The target is a leucine zipper domain-containing protein from Streptomyces.

Target sequence: MSHRNARLTVHGRRLLVERVRAGRPVAHVATEMGISRVTAHKWVRRWRTEGEQGLHDRSSQPRTTPHRTPAA

Starting antibody Fv, numbered sequentially along each chain: VH: EVQLLESGGGVVQPGGSLRLSCAASGFTFSKHEMNWVRQAPGRGLEWVSAIGRYGDLIYYADSVKGRFTISRDNSKNTLYLQMNSLRAEDTAVYYCAKVDSYYSGGKYWSIILYWGQGTLVTVSS VL: DIVMTQSPLSLPVTPGEPASISCRSSQSLLDDDGDNQLDWYLQKPGQSPQLLIYLGSNRYSGVPDRFSGSGSGTDFTLKISRVEAEDVGVYYCMQSLTTLPTFGQGTRLEIK

Predicted starting complex, target first:
């Protein structure tokens, strides 16, 4: 855990994303929640890419490979 | 297979407008973030804009902010880019891009890019 | 914006010889969790970019062990210990620290 910033739980990550989705700038939300702008941008990107699943700590296995998903 | 087909490019004078479209197929469009990426001659790839699956979480490169508007219509599997107040530096091939992710080693997502053939936008007097 | 600078931009290599590509960022790419938000991609002719290395040094599934990534903060290197004909293409470093990623200029690797 960083000595300078708190790590967010999944619930905290969800709260971060909810505030940003309500139209608030990422930098402002990061300041409110006591995390760096870098970490806030990371969780916003994960949500944007994968939705709720992107907010969880990752497993070691691939979840989806889009190249293999669609049936012709 | 993922297919992305861009259209709407052309030649336009500075200050003009164009609207780009991207028809998507081969995946569930409504479950994916969509992006515009461009490549100008003599420069690398530039991520222009991103939009989340619900049409929110919209972001723009500083170079286009205030002039470009990204949007999507999930019922038509179509991504759009409205480009206003075009400048010479906007000349590029514009690609519609789908981003997916991969998890390995228990640490993070990685960006896997799929993109179309691109549509050329030329801004010249 | 974070500027990513690659060197060299053109890299002709004799098959079987090593290759090395440098990438520098205008800002540190370390996040609060200690992860370098730096990935390496290969775009082969006529194909979409393929992930090679993620978080600075981790090989993506199926990538041969002749590819390795190193570096931290602002300076990163991709090495190929022994170049093969199938390695031809354009190599990009990309930062994903910001909500929109930025790419390096690309390094074109060719067999001479």
């Amino acid at each position: 855990m960083s000595h300078r910033n708190a790590r967010l739980t999944v619930h905290g990550r969800r709260l971060l994303v909810e505030r940003v989705r309500a139209g608030r700038p990422v930098a402002h939300v990061a300041t409110e929640m006591g995390i760096s702008r870098v970490t806030a941008h990371k969780w916003v990107r994960r949500w944007r890419t994968e939705g709720e699943q992107g907010l969880h700590d990752r497993s070691s296995q691939p979840r989806t490979t889009p190249h293999r998903t669609p049936a012709a | 297979e993922v297919q992305l087909l861009e259209s709407g490019g052309g030649v336009v004078q500075p200050g003009g407008s164009l609207r780009l479209s991207c028809a998507a197929s081969g995946f569930t469009f409504s479950k994916h973030e969509m992006n515009w990426v461009r490549q100008a001659p003599g420069r690398g790839l530039e991520w222009v804009s991103a939009i989340g699956r619900y049409g929110d979480l919209i972001y723009y490169a500083d170079s286009v902010k205030g002039r470009f508007t990204i949007s999507r219509d999930n019922s038509k599997n179509t991504l759009y880019l409205q480009m206003n107040s075009l400048r010479a530096e906007d000349t590029a091939v514009y690609y519609c891009a789908k981003v997916d992710s991969y998890y390995s080693g228990g640490k993070y997502w990685s960006i896997i890019l799929y993109w179309g053939q691109g549509t050329l936008v030329t801004v010249s007097s | 914006d974070i500027v990513m600078t690659q060197s060299p931009l053109s890299l002709p290599v004799t098959p079987g010889e090593p290759a090395s590509i440098s990438c520098r960022s205008s800002q540190s790419l370390l996040d609060d969790d200690g992860d370098n938000q730096l990935d390496w991609y290969l775009q082969k002719p006529g194909q979409s970019p393929q992930l090679l290395i993620y978080l600075g040094s981790n090989r993506y599934s199926g990538v041969p062990d002749r590819f390795s990534g190193s570096g931290s903060g602002t300076d990163f290197t991709l090495k190929i210990s022994r170049v093969e004909a199938e390695d031809v293409g354009v190599y990009y470093c990309m930062q994903s620290l910001t909500t929109l990623p930025t790419f390096g200029q690309g390094t074109r690797l060719e067999i001479k």

All structures and binding outcomes here are computed predictions, not measurements.

## Mutant 1: VL Thr99Asp

VL Thr99, in CDR-L3, rests against target His41, and its backbone hydrogen-bonds to target Arg45 and Arg48. The swap to aspartate is disfavored by the calculation. No reliable pose emerges, so lost packing against the histidine is only a possible cause.

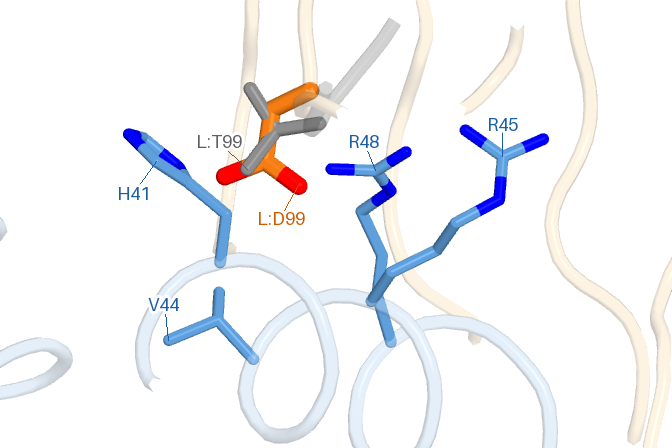
VL Thr99Asp, old side chain gray and new orange, with target His41, Val44, Arg45 and Arg48 in blue. Only one of the repeated predictions is pictured each time, with dashes for its possible hydrogen bonds; the text follows the consensus of the predictions, so the two can differ.

## Mutant 2: VH Gly52Lys

VH Gly52, in CDR-H2, just grazes target Arg48. With lysine here, the modelled interface deteriorates sharply. The Fv cannot be placed with confidence; a long, positive side chain probably finds little room and an unwelcome like charge.

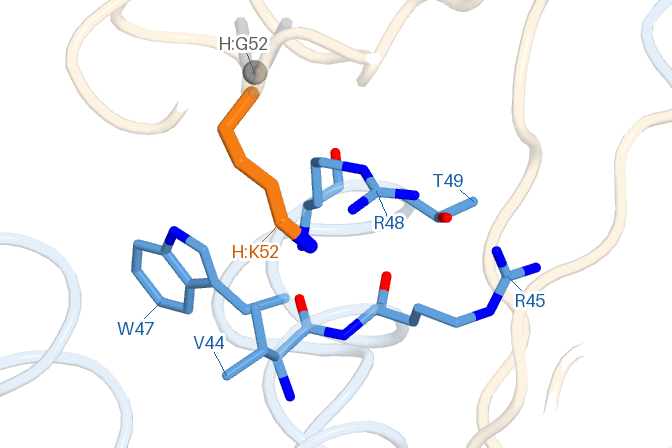
VH Gly52Lys laid onto the baseline pose, near target Trp47, Arg48 and Thr49.

## Mutant 3: VH Ala50Arg/Tyr108Ile

VH Ala50 sits against target Arg48, while VH Tyr108, in CDR-H3, brushes target Arg46 and Arg58. The double mutant is a far poorer predicted binder, with no dependable pose. Crowding one arginine against another is a plausible cause, but either swap could be responsible.

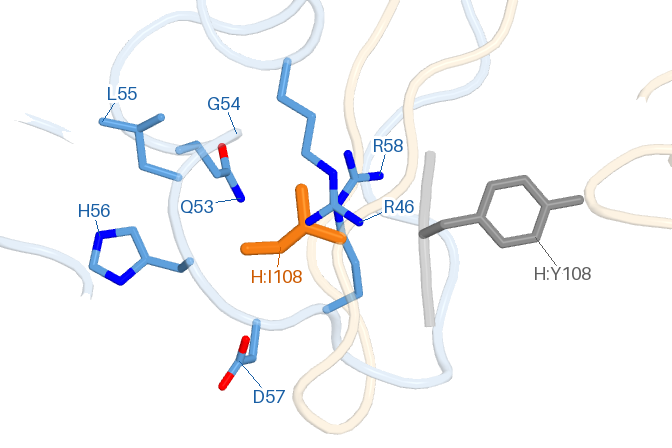
VH Tyr108Ile laid onto the baseline pose, near target Arg46, Gln53 and Arg58.

## Mutant 4: VH Tyr103Arg

VH Tyr103, in CDR-H3, lies against target Arg58. Arginine is strongly favored by the calculation, and this mutant becomes the baseline. The new side chain forms a salt bridge with target Glu50, and the VL Ser96 backbone gains a hydrogen bond to target Arg45. Pairing with an acid on this largely basic surface likely explains the gain.

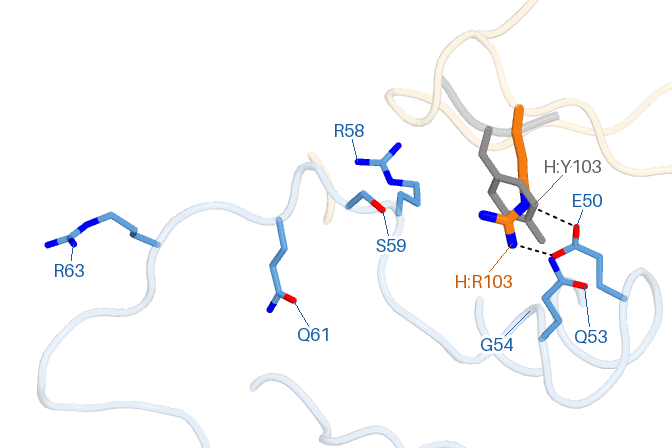
VH Tyr103Arg with target Glu50, Gln53, Arg58 and Ser59.

## Mutant 5: VL Thr98Leu

VL Thr98 makes only glancing contact with target His41 and Arg45. Leucine leaves predicted binding about the same and is not kept. It settles against target His41, while VL Thr99 gains a backbone hydrogen bond to that histidine but loses contact with target Val44. These changes may simply cancel.

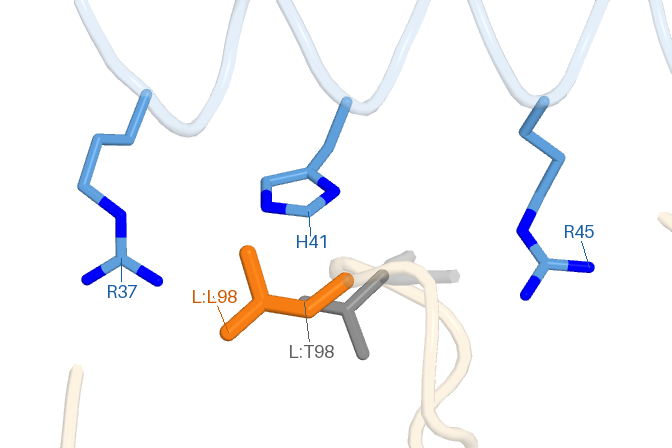
VL Thr98Leu with target Arg37, His41 and Arg45.

## Mutant 6: VL Asp35Asn

VL Asp35, in CDR-L1, has no consistent contact with the target. Its neutral amide counterpart is predicted to destabilize the complex severely. Asparagine finds no partner either, but the pose moves and VH Leu57 reaches target Val44. The contacts do not explain the result; weaker long-range attraction to the basic target might.

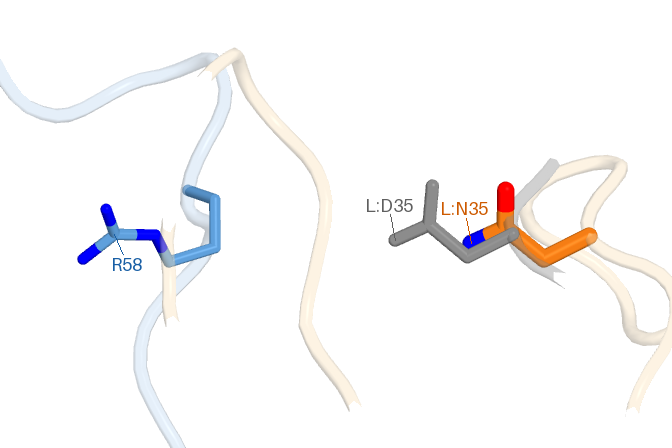
VL Asp35Asn with target Arg58.

## Mutant 7: VH Arg53Asn

VH Arg53, in CDR-H2, hydrogen-bonds to the backbone of target Glu50. Asparagine is expected to hurt badly. It only skims target Arg48, and the bond from the VL Ser96 backbone to target Arg45 also goes. The shorter side chain presumably cannot span the gap that arginine did.

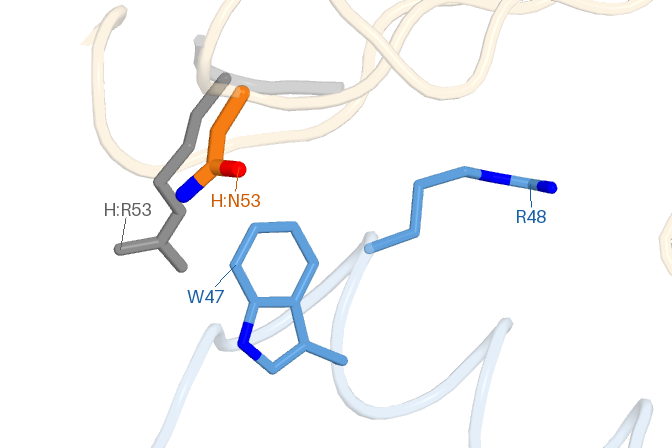
VH Arg53Asn near target Trp47 and Arg48, with the baseline laid onto the new pose.

## Mutant 8: VH Asp56Trp

VH Asp56, also in CDR-H2, forms a salt bridge with target Arg21. Tryptophan makes a much poorer predicted binder. The pose is uncertain, but the indole cannot replace that charge pair, and its bulk may add to the cost.

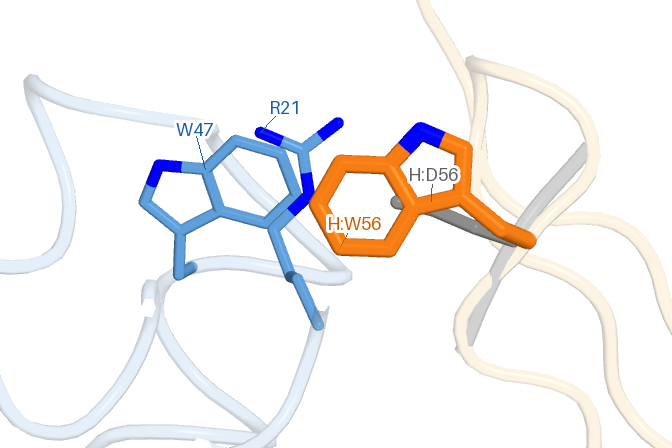
VH Asp56Trp laid onto the baseline pose, beside target Arg21 and Trp47.

## Mutant 9: VL Asp33Ala

VL Asp33, in CDR-L1, makes salt bridges with target Arg7 and Lys42. Trimming it to alanine is heavily disfavored by the calculation, and no convincing pose remains. The carboxylate probably anchors this loop to the basic patch.

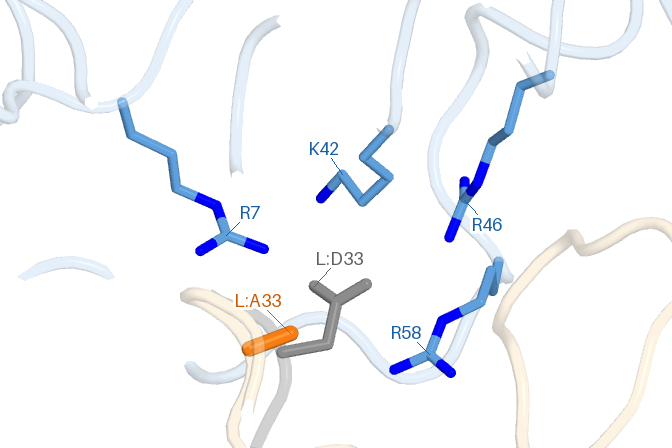
VL Asp33Ala laid onto the baseline pose, with target Arg7, Lys42, Arg46 and Arg58.

## Mutant 10: VH Trp109Ile/VL Ser96Gln

VH Trp109 lies across target Arg46, Thr49 and Glu50, and the VL Ser96 backbone hydrogen-bonds to target Arg45. The modelled interface improves, and both swaps join the baseline.

VH Ile109 has no lasting target contact, while VL Gln96 keeps the backbone bond. VH Tyr108 replaces VH Ser101 in packing against target Glu50, VH Leu57 meets target Val44, and the VL Leu97 backbone bonds to target Arg45. Removing the indole may let its neighbors settle closer, though neither swap can be credited alone.

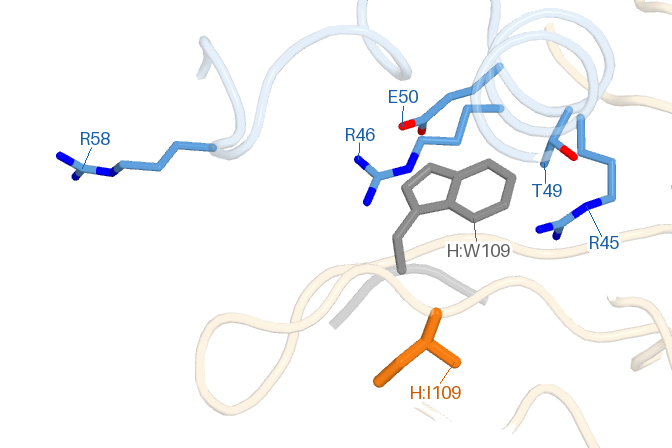
VH Trp109Ile with target Arg46, Thr49 and Glu50.

## Mutant 11: VL Pro101Asp

VL Pro101, in CDR-L3, makes no regular contact with the target. Aspartate is predicted to stabilize the complex and is carried forward. It forms a salt bridge with target Arg45, which gains hydrogen bonds from VL Gln96 and the VL Thr98 backbone while losing that from VL Leu97. Giving this arginine a countercharge seems to outweigh the contacts lost elsewhere.

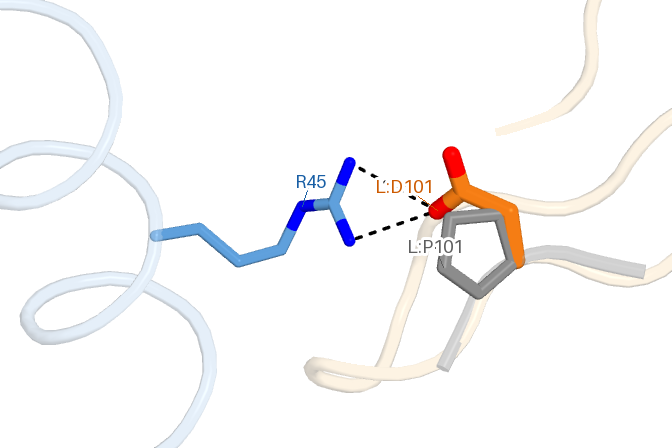
VL Pro101Asp with target Arg45.

## Mutant 12: VH Gly52Lys/Arg103His

VH Gly52 still grazes target Arg48. VH Arg103, though near the like charge of target Arg46, pairs with target Glu50, bonds to the target backbone at Gln53 and His56, and lies along target Arg58 and Ser59. Together the swaps are expected to hurt greatly, and no trustworthy pose results. The lysine was already damaging alone, so histidine's share is unknown.

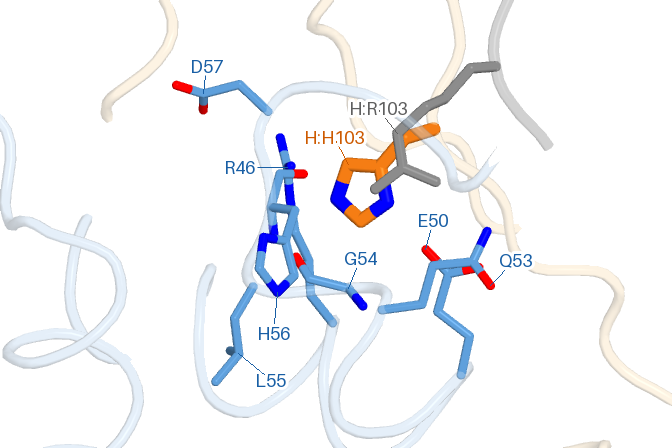
VH Arg103His laid onto the baseline pose, with target Arg46, Glu50, Gln53 and His56.

## Mutant 13: VH Tyr102Asn/Arg103Tyr

VH Tyr102 leans on target Pro66, while VH Arg103 holds target Glu50 and the loop beyond it. This mutant is a poorer predicted binder. VH Asn102 loses touch with the target, and VH Arg53 lets go of target Glu50. VH Tyr103 contacts target Arg58 but offers the glutamate only a hydrogen bond. The missing salt bridge probably matters, as mutant 4 suggests, though lost proline packing may too.

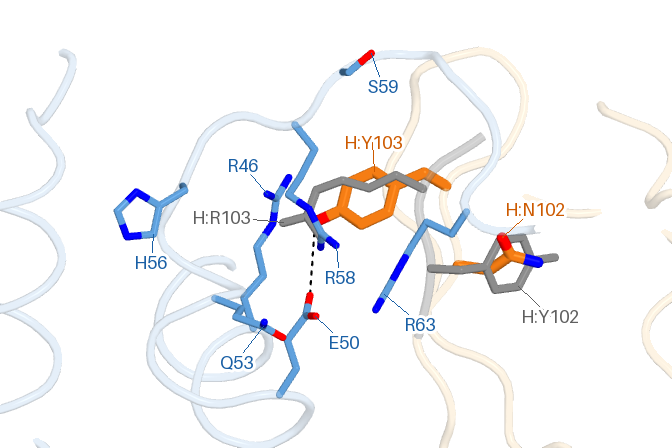
VH Tyr102Asn/Arg103Tyr with target Glu50, Arg58 and Ser59.

## Mutant 14: VH Asp56Val/Leu57Tyr

VH Asp56 pairs with target Arg21, and VH Leu57 nestles among target Arg21, Val44, Trp47 and Arg48. The calculation disfavors the combination. Valine makes only faint contact, while tyrosine trades target Val44 for Val17 and Val20, hydrogen-bonding to the backbone of target Val17. That wider reach may fail to repay the lost salt bridge, but the two effects are not separated.

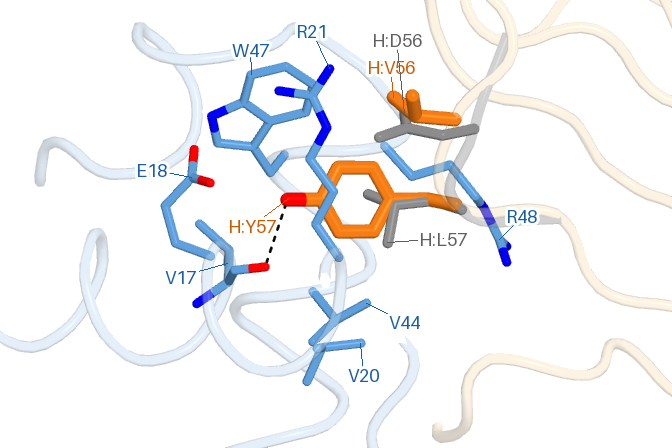
VH Asp56Val/Leu57Tyr with target Val17, Val20, Arg21, Val44 and Trp47.

## Mutant 15: VH Tyr108Leu

VH Tyr108 now rests on target Arg46 and Glu50. With leucine, the modelled interface deteriorates markedly. Leucine touches the same residues, but the Fv repositions, taking VH Ala50 off target Arg48 and VH Leu57 and Tyr59 off target Val44. The aromatic ring may help set the orientation that CDR-H2 needs.

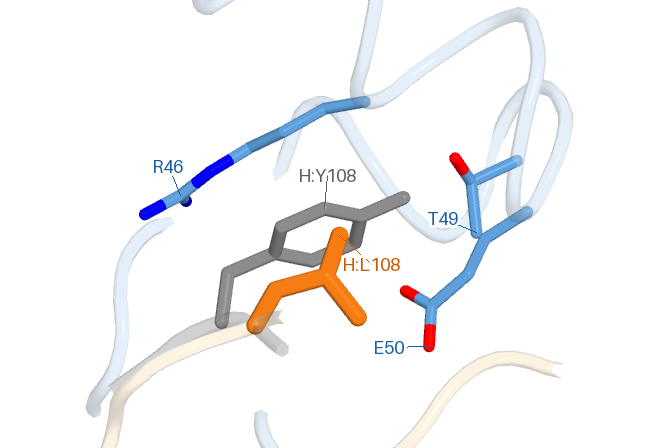
VH Tyr108Leu near target Arg46, Thr49 and Glu50, with the baseline laid onto the new pose.

## Mutant 16: VH Ser110Ala

VH Ser110, in CDR-H3, scarcely reaches target Thr49. Removing its hydroxyl is predicted to destabilize the complex greatly. Alanine has no persistent contact, and in the altered pose VH Glu33 gains a salt bridge to target Arg45 while VH Ala50, Tyr59 and Arg103 lose packing. The serine's own contact explains little; perhaps it supports the loop's shape.

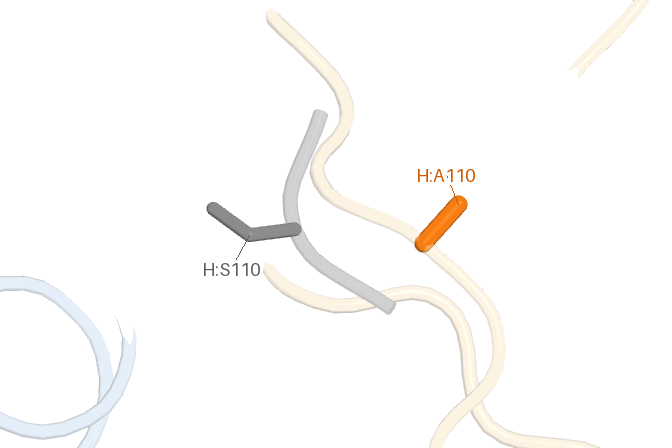
VH Ser110Ala with the baseline laid onto the new pose and no target residue close enough to draw.

## Mutant 17: VH Leu57Arg

VH Leu57 occupies the patch formed by target Arg21, Val44, Trp47 and Arg48. Arginine here is expected to hurt. It hydrogen-bonds to the target backbone from Trp47 to Thr49, but the pose changes and VH Glu33 and Ala50 lose their packing against target Arg48. A compact hydrophobe seems better suited to this arginine-flanked patch.

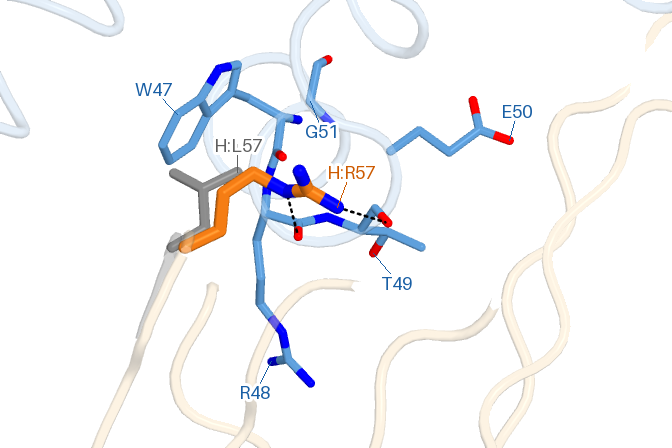
VH Leu57Arg near target Trp47, Arg48, Thr49 and Gly51, with the baseline laid onto the new pose.

## Mutant 18: VH Gly52Phe/Tyr108Arg

VH Gly52 lies at the edge of target Arg48, and VH Tyr108 covers target Arg46 and Glu50. The result is a far poorer predicted binder. Phenylalanine meets target Trp47 and Arg48, but arginine finds no stable partner, and the displaced Fv loses contacts from VH Glu33, Ala50 and Arg53. Both positions were sensitive to single swaps, so both may contribute.

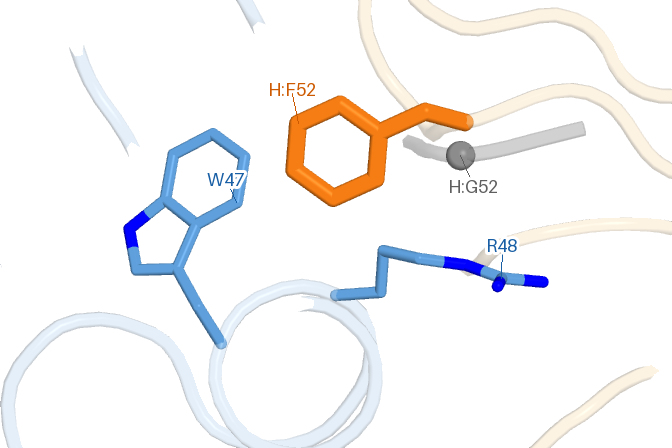
VH Gly52Phe near target Trp47 and Arg48, with the baseline laid onto the new pose.

## What the predictions favor

The best design is mutant 11, carrying VH Tyr103Arg/Trp109Ile and VL Ser96Gln/Pro101Asp. It is a far better predicted binder than the start, with a confidently modelled interface.

Final sequence: VH: EVQLLESGGGVVQPGGSLRLSCAASGFTFSKHEMNWVRQAPGRGLEWVSAIGRYGDLIYYADSVKGRFTISRDNSKNTLYLQMNSLRAEDTAVYYCAKVDSYRSGGKYISIILYWGQGTLVTVSS VL: DIVMTQSPLSLPVTPGEPASISCRSSQSLLDDDGDNQLDWYLQKPGQSPQLLIYLGSNRYSGVPDRFSGSGSGTDFTLKISRVEAEDVGVYYCMQQLTTLDTFGQGTRLEIK

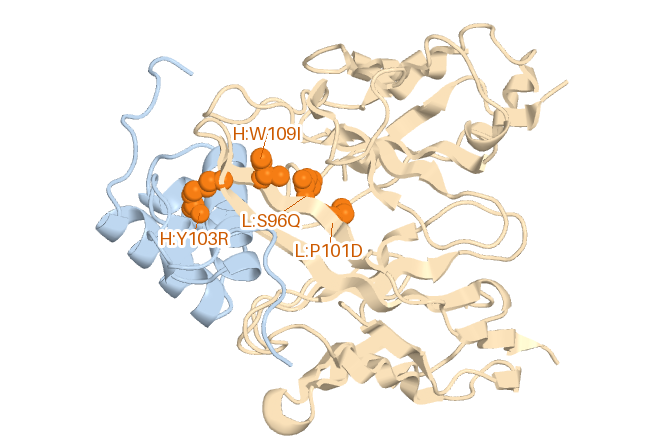
The final complex, target pale blue and binder pale orange, with side chains that differ from the start as orange spheres.

The target presents a mostly basic helical surface, and the predictions favor meeting it with acids: VH Asp56 for target Arg21, VH Glu33 for target Arg48, VL Asp32 and Asp33 for the target's Lys42 and Arg46 patch, and VL Asp101 for target Arg45. Around target Glu50 they instead favor arginines, with VH Arg103 engaging its carboxylate and VH Arg53 its backbone.

Between these charges, the preferred packing comes from a compact hydrophobe, VH Leu57, on target Val44 and Trp47, an aromatic ring, VH Tyr108, over target Arg46 and Glu50, and VL Thr99 against target His41. The tryptophan at VH position 109 appears dispensable, at least alongside VL Gln96.

The calculations argue against bulk or positive charge near target Arg48, especially at VH Gly52, and against adding acid indiscriminately, as at VL Thr99. They also favor keeping VL Asp35 and VH Ser110, which appear to matter despite little direct contact.